# Designing an antibody Fv against EutN

The target is the bacterial ethanolamine utilization protein EutN.

Target sequence: MILARVVGNVFCTIKHPALTGCRLLRVAPENGGPELVAVDIVRAGPGDLVIVQNEGNAARQITGREDIPARQVIVGVVDSIHREA

Starting Fv, numbered sequentially along each chain: VH: DVQLQESGPSLVKPSQTLSLTCSVTGDSESVILWSWIRKFPGNRLEYMGYVLSKGYIYYNPSLKSRISITRDTSKNQYYLDLNSVTTEDTATYYCANILNMYWGQGTLVTVSA VL: DIVLTQSPATLSVTPGNSVSLSCRASQSVFLVLHWYQQKSHESPRLLIKFAWFLQSGIPSRFSGSGSGTDFTLSINSVETEDFGMYFCQQYRLGRATFGGGTKLEIK

In silico complex, binder last:
């Protein structure tokens, strides 16, 4: 898993019944490196700090489906930011 | 696989600090969220808080100034400190990563004079 | 904070019958709702993640449905091993909360 920022949408129709109302988002990893495309199952917003399951094919592993157009999944939104001292 | 194991005292006196350790073994590099959960007598679960890999923290407001969650990455351990305990803090304490769905076995801590 | 209300508090069922357990959220959690089973003296066991998705190793008689504020865990043809406590849990805003639980017991 990694921390990332939501930087935009990918305009794509997801026809999987379990993912109706879900979308693909572009996310920028906090540690640097290239942007990822992830399935948004948490309804994150632009600029949100999110937790991404990026190991293996997380979309397939979480859903049990092979027809998902992305491999990564946003699994959480970080609401509070209080850094340890 | 990731395994979590709680350790610490089973009895703490009122007004003292409850201190617990969670030891993380296995694929610890996949874990970015370190959290504590407790189960009261009567089966109520309370999410106590977490710390993330980048130092982001959340503490349940009901515990706010009493709780500290910290970690030592060199030991693959993270810690709970709960100050000024009362008998109402008697519970089974779990270390958990609810995003990766891993839970420790739990440790019962009794607060009694 | 997001309050999760589970109903009923206790559900008595004869093995072989089907049941549904309810979890209602005080505000929308979209799909970020998980279901756990906890038997006496055991750690919670994840059954359903993200409202709908069956966890690996969980029998297919378990299923989840709902989104937003109203969620259901269904057990088709309850087996004797299914008796215990069931909790819903949300993590929509990075702040986990748990429901009060439903006890599933033999009728």
């Amino acid at each position: 898993m990694i921390l990332a920022r939501v930087v935009g949408n990918v305009f794509c129709t997801i026809k999987h019944p379990a993912l109706t109302g879900c979308r693909l988002l572009r996310v920028a990893p906090e540690n640097g490196g290239p942007e990822l495309v992830a399935v948004d199952i948490v309804r994150a917003g632009p600029g949100d700090l999110v937790i991404v399951q990026n190991e293996g094919n997380a979309a397939r592993q979480i859903t049990g489906r092979e027809d998902i157009p992305a491999r990564q999944v946003i699994v959480g939104v970080v609401d509070s930011i209080h850094r340890e001292a | 696989d990731v395994q979590l194991q709680e350790s610490g005292p089973s009895l703490v006196k009122p007004s003292q600090t409850l201190s617990l350790t969670c030891s993380v073994t296995g694929d610890s590099e996949s874990v970015i969220l370190w959290s504590w959960i407790r189960k009261f007598p009567g089966n109520r679960l309370e999410y106590m808080g977490y710390v993330l890999s980048k130092g982001y923290i959340y503490y349940n407001p009901s515990l706010k100034s009493r709780i500290s969650i910290t970690r030592d990455t060199s030991k693959n351990q993270y810690y709970l400190d709960l100050n000024s305990v009362t008998t109402e803090d008697t519970a089974t304490y779990y270390c958990a990563n609810i995003l990766n769905m891993y839970w420790g076995q739990g440790t019962l801590v009794t607060v009694s004079a | 904070d997001i309050v999760l209300t589970q109903s009923p508090a206790t559900l008595s069922v004869t093995p072989g019958n089907s049941v549904s357990l309810s979890c209602r959220a005080s505000q929308s959690v979209f799909l970020v709702l998980h279901w756990y089973q906890q038997k006496s003296h055991e750690s919670p066991r994840l059954l359903i993640k993200f409202a709908w998705f069956l966890q690996s190793g969980i029998p297919s008689r378990f299923s989840g449905s709902g989104s937003g504020t109203d969620f259901t865990l269904s057990i088709n043809s309850v087996e004797t091993e299914d008796f215990g406590m069931y909790f819903c849990q949300q993590y929509r805003l990075g702040r986990a909360t748990f429901g009060g639980g439903t006890k599933l017991e033999i009728k």

All structures and changes in binding here are predictions, not measurements.

## The VH CDR-H2 loop and VL CDR-L3

Does VH Y50→L + VH K54→H give better predicted affinity than the starting design?

Result: No, far poorer. VH Y50 grazes target V78, while VH K54 packs against target L3 and hydrogen-bonds to N31 and R83. Histidine may lack lysine's reach, but the candidate has no reliable pose to show this.

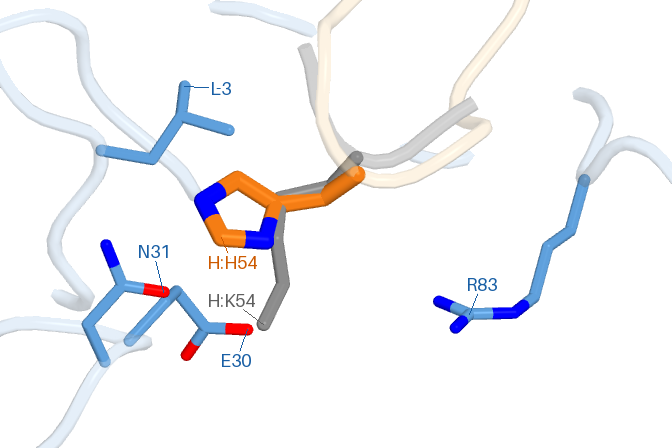
VH K54→H near target L3, E30, N31 and R83; close-ups show old side chains gray, new ones orange and target residues blue. Each close-up shows one of several predicted models, with close polar atoms joined by dashes; only those that persist from model to model count as bonds in the text.

Is VH I57→N + VL L93→N expected to increase affinity?

Result: No; a decrease is expected. VH I57 pairs backbones with target H82, and VL L93 brushes target V77–D79. Losing two hydrophobic side chains may be costly, though the new pose is uncertain.

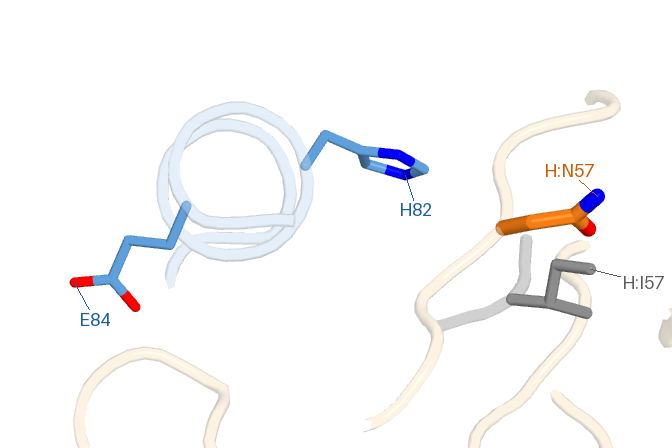
VH I57→N beside target H82 and E84.

Would the Fv bind better or worse after VH Y56→A + VL G94→S?

Result: Worse, by prediction, with no dependable pose. VL G94 pairs backbones with target V77. VH Y56 covers target L3, L49, I81 and R83 and hydrogen-bonds to E30 and R83, contacts that alanine probably cannot replace.

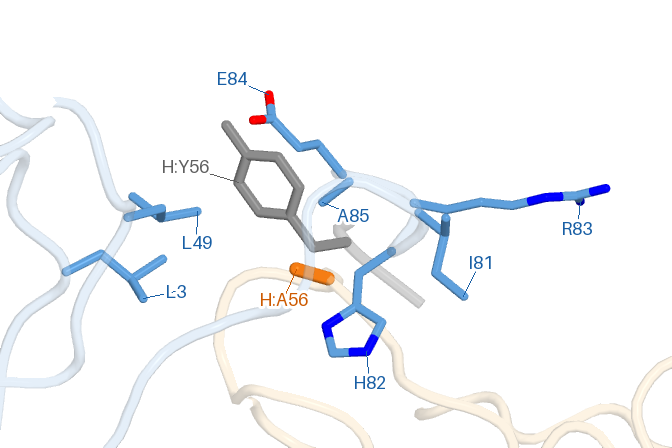
VH Y56→A near target L3, L49, I81 and R83.

In which direction does VH S53→Q + VL G94→S push predicted binding?

Result: Upward, making this the running best. VL S94 keeps the backbone pairing with target V77 and adds a hydrogen bond to that backbone. VH Q53 just reaches target L3, where serine had no steady contact, and VH Y56 gains a bond to target R5. Either substitution could be responsible.

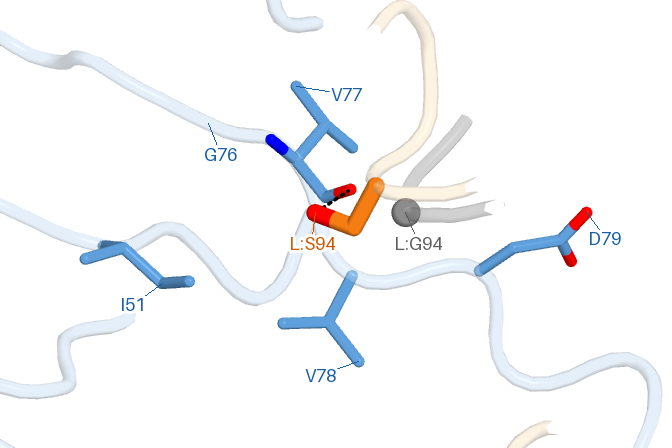
VL G94→S beside target G76–D79.

## The hydrophobic face around target L3, I51 and V75

Does binding get worse or better with VH L99→E + VL S94→G?

Result: Worse, the prediction says. VH L99 packs against target M1 and V75, but glutamate keeps only M1, and its charge probably suits this nonpolar patch poorly. Glycine also gives up serine's extra bond to target V77.

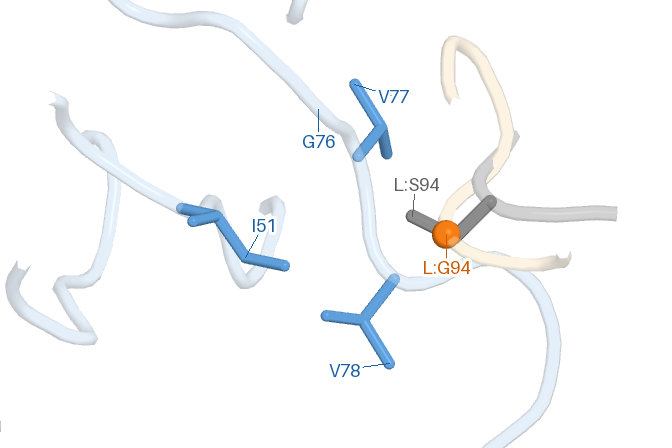
VL S94→G near target I51 and G76–V78.

Does VH I57→T + VL F53→I give better predicted affinity than the running best?

Result: No, poorer. VH position 57 trades packing on target E84 for a backbone bond to H82, and VL position 53 shifts from target I62 and T63 to Q61 and I62. Contacts with target C22 and V42 disappear elsewhere, but no clear cause emerges.

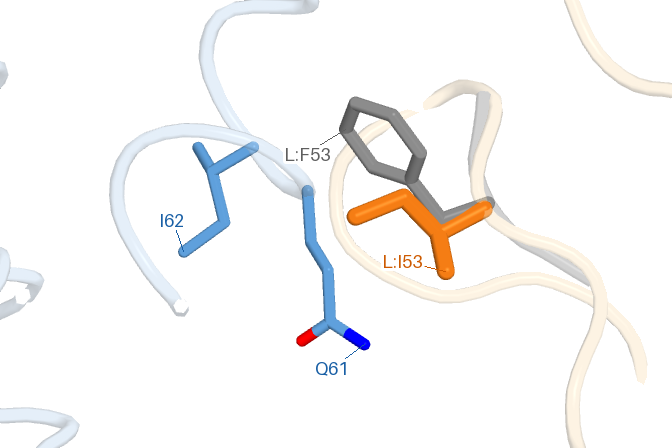
VL F53→I at target Q61 and I62, with the old binder laid onto the new pose.

Is VH L52→W + VL F50→T expected to increase affinity?

Result: No; a large decrease is expected, and the pose is unresolved. VH L52 sits against target L3 and V78, where tryptophan may be too bulky. Threonine probably covers less of target I41 and V75 than VL F50 does.

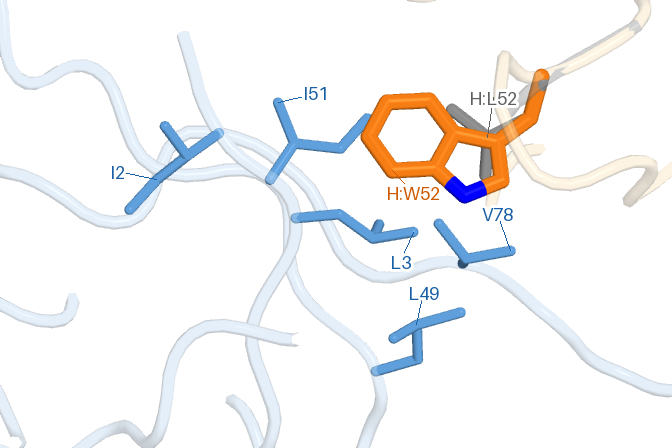
VH L52→W near target L3, L49 and V78, laid onto the earlier design's pose.

Would the Fv bind better or worse after VH Y56→Q + VL Y91→I?

Result: Much worse, as modelled. Glutamine merely brushes target L3, giving up tyrosine's packing on L49, V78 and R83 and its bond to R5. VL position 91 loses its light touch on target I51, V75 and G76, and VL S94 lets go of V77. Both chains appear to loosen.

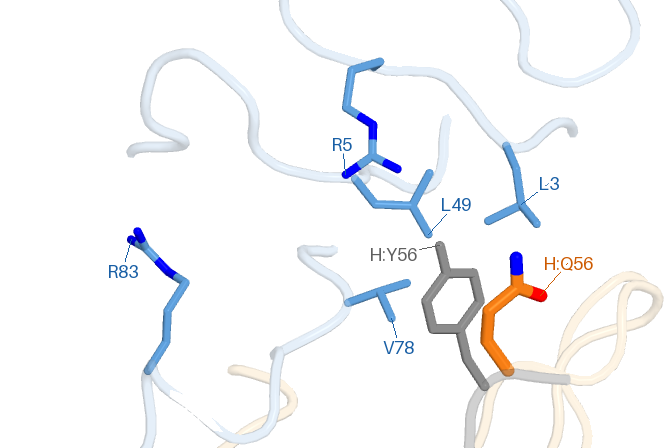
VH Y56→Q near target L3, R5, L49 and R83.

In which direction does VH Y50→L + VH L52→R push predicted binding?

Result: Sharply downward, with no trustworthy pose. VH Y50 skims target V78 and D79, and arginine brings bulk and charge where VH L52 meets nonpolar target L3 and V78. VH Y50→L has now appeared in two steep declines, so it too is suspect.

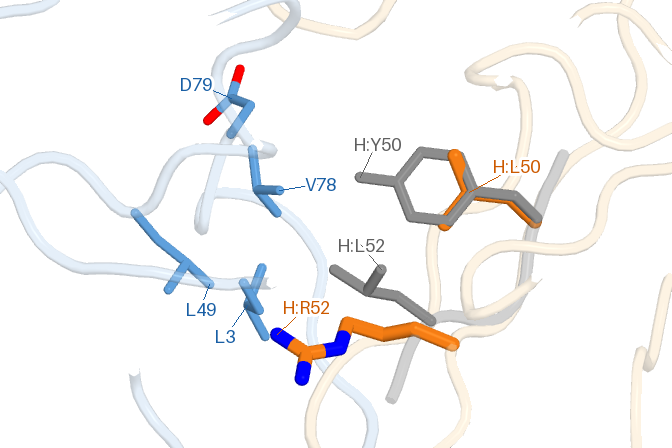
VH L52→R + VH Y50→L near target L3, V78 and D79, laid onto the earlier design's pose.

Does binding get worse or better with VH I32→Y + VL L31→F?

Result: Far worse, in the prediction. VH I32 nestles against target M1, I2 and I51, while VL L31 grazes target A18, L19 and I41. The larger rings may crowd these sites, but the pose is too uncertain to tell.

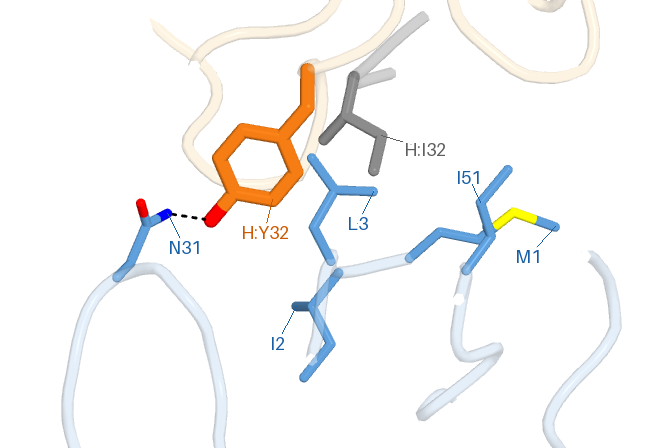
VH I32→Y near target M1, I2 and I51.

## The VL loops and their VH neighbours

Does VL F53→L + VL Y91→S give better predicted affinity than the running best?

Result: Yes, better affinity, and both substitutions carry forward. VL L53 packs on target Q61 and I62 instead of I62 and T63, while VL S91 still skims target V75 and G76. VL W52 gains a hydrogen bond to the backbone of target I62, and VH I57 pairs with H82. Smaller side chains may let the Fv settle differently, though some contacts are lost, including those with target C22.

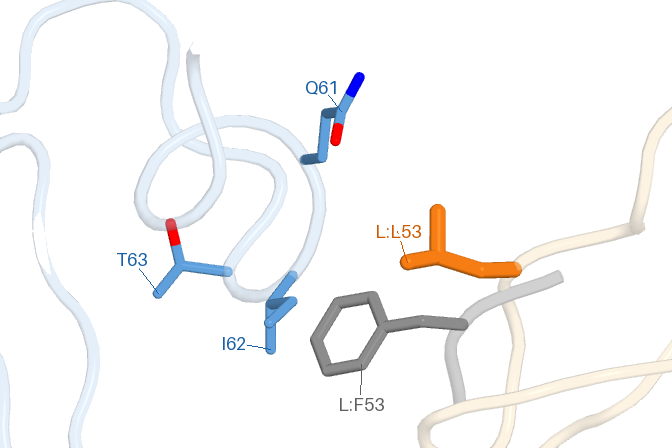
VL F53→L beside target Q61–T63.

Is VH L99→F + VH M101→D expected to increase affinity?

Result: No; little change is expected, so the running best stays. Phenylalanine keeps leucine's contacts with target M1 and I51 and adds V75, suggesting room for a larger hydrophobe. Neither residue at VH position 101 steadily touches the target.

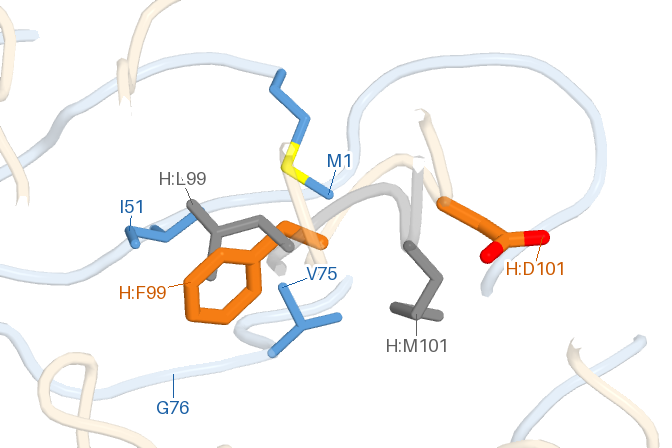
VH L99→F near target M1, I51 and V75.

Would the Fv bind better or worse after VL F50→V + VL S94→G?

Result: Far worse, as computed. VL F50 spans target I41, I62 and V75, whereas valine reaches only I62. In the running best, VL S94 packs on target V78 and bonds to D79; glycine retains only the V77 backbone pairing. Both losses plausibly contribute.

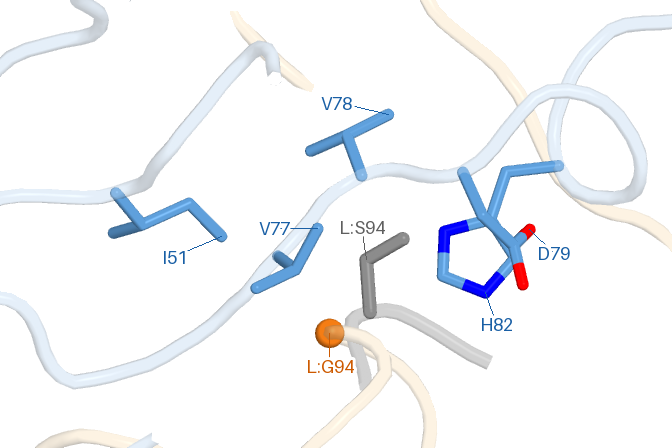
VL S94→G beside target V77–D79.

In which direction does VH Y56→V + VL S94→T push predicted binding?

Result: Nowhere; it stays about level, and neither substitution is kept. Valine only brushes target L49 and V78, shedding tyrosine's broad packing and its bonds to R5 and E30. Threonine loses serine's bonds to target D79 but adds packing on I51. That may compensate, though the contacts do not fully explain the tolerance.

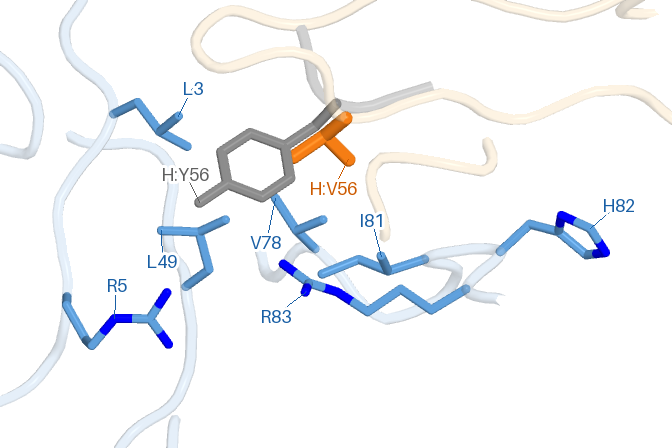
VH Y56→V near target L3, R5, L49 and V78.

Does binding get worse or better with VL F50→Y + VL S94→D?

Result: Most likely neither, by prediction, leaving the running best in place. Tyrosine loses target I41 but holds I62 and V75, suggesting that either ring serves. Aspartate keeps the contacts with target V77 and V78 and bonds to the backbone of D79 and S80.

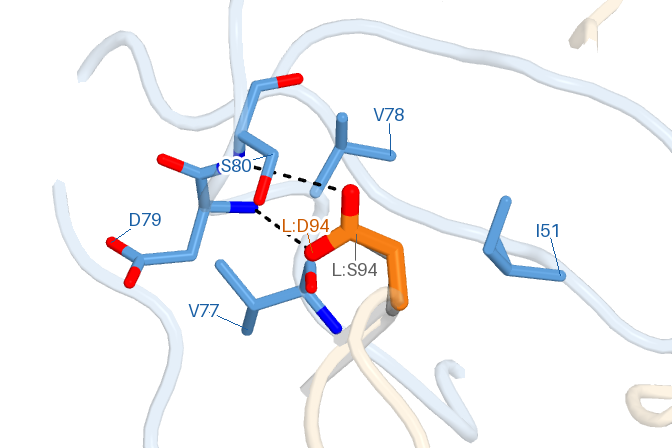
VL S94→D beside target V77–S80.

Does VH S30→N + VL F30→Y give better predicted affinity than the running best?

Result: No, about equal affinity, and the pair is set aside. VH position 30 swaps a faint contact with target M1 for packing and a hydrogen bond to E55, perhaps too exposed to matter. Either ring at VL position 30 covers target I41, V42 and R43.

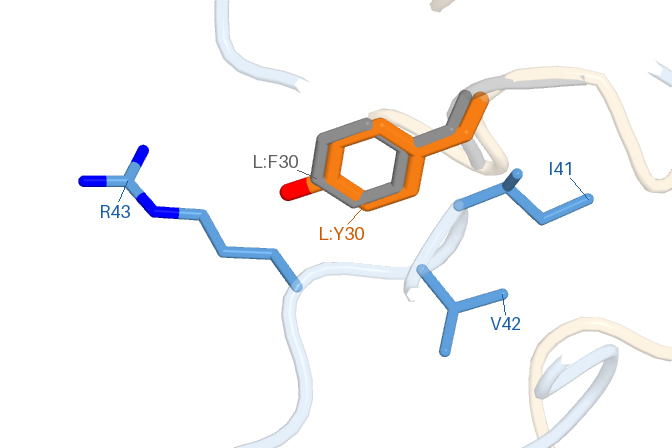
VL F30→Y against target I41–R43.

Is VH L99→V + VL L53→I expected to increase affinity?

Result: No; essentially no change is expected, and the running best stands. Valine keeps target I51 but loses M1. Isoleucine meets target Q61 and I62 as leucine does, although VL W52 loses its bond to I62. Both sites seem to accept similar hydrophobes.

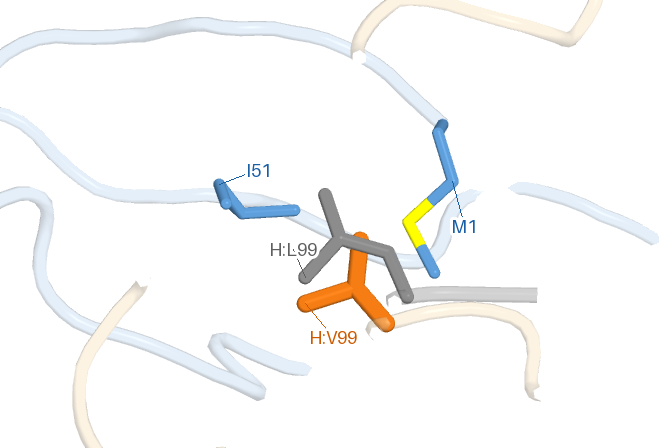
VH L99→V near target M1 and I51.

## What EutN asks of a binder

The best design carries VH S53→Q + VL F53→L + VL Y91→S + VL G94→S. It is predicted to bind far better than the start, with moderate confidence in its interface.

Final sequence: VH: DVQLQESGPSLVKPSQTLSLTCSVTGDSESVILWSWIRKFPGNRLEYMGYVLQKGYIYYNPSLKSRISITRDTSKNQYYLDLNSVTTEDTATYYCANILNMYWGQGTLVTVSA VL: DIVLTQSPATLSVTPGNSVSLSCRASQSVFLVLHWYQQKSHESPRLLIKFAWLLQSGIPSRFSGSGSGTDFTLSINSVETEDFGMYFCQQSRLSRATFGGGTKLEIK

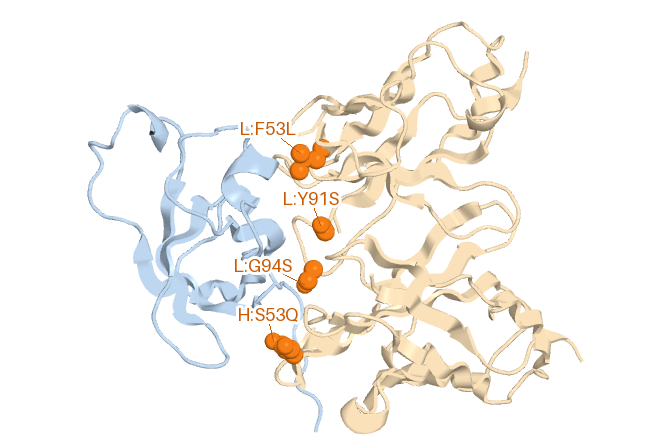
The final complex, with the target pale blue, the binder pale orange and changed side chains as orange spheres.

Because substitutions came in pairs, individual preferences are inferences. The predictions favor hydrophobic cover of target M1, L3, I51 and V78, using compact aliphatic residues at VH 32 and 52 and leucine, valine or phenylalanine at VH 99. They favor a ring at VL 50 against target I62 and V75, another at VL 30 over I41–R43, and leucine or isoleucine at VL 53.

Backbone pairing with target V77, H82 and E84 frames the modelled interface, supported by a small polar side chain at VL 94 and a salt bridge from VL R95 to target D79. VH Y50 and I57 look worth keeping, as does VH Y56, although valine passes there alongside VL T94.

The predictions discourage bulk at VH 32 and 52, charge at VH 52 and 99, alanine or glutamine at VH 56, shrinking VL 50, and returning VL 94 to glycine.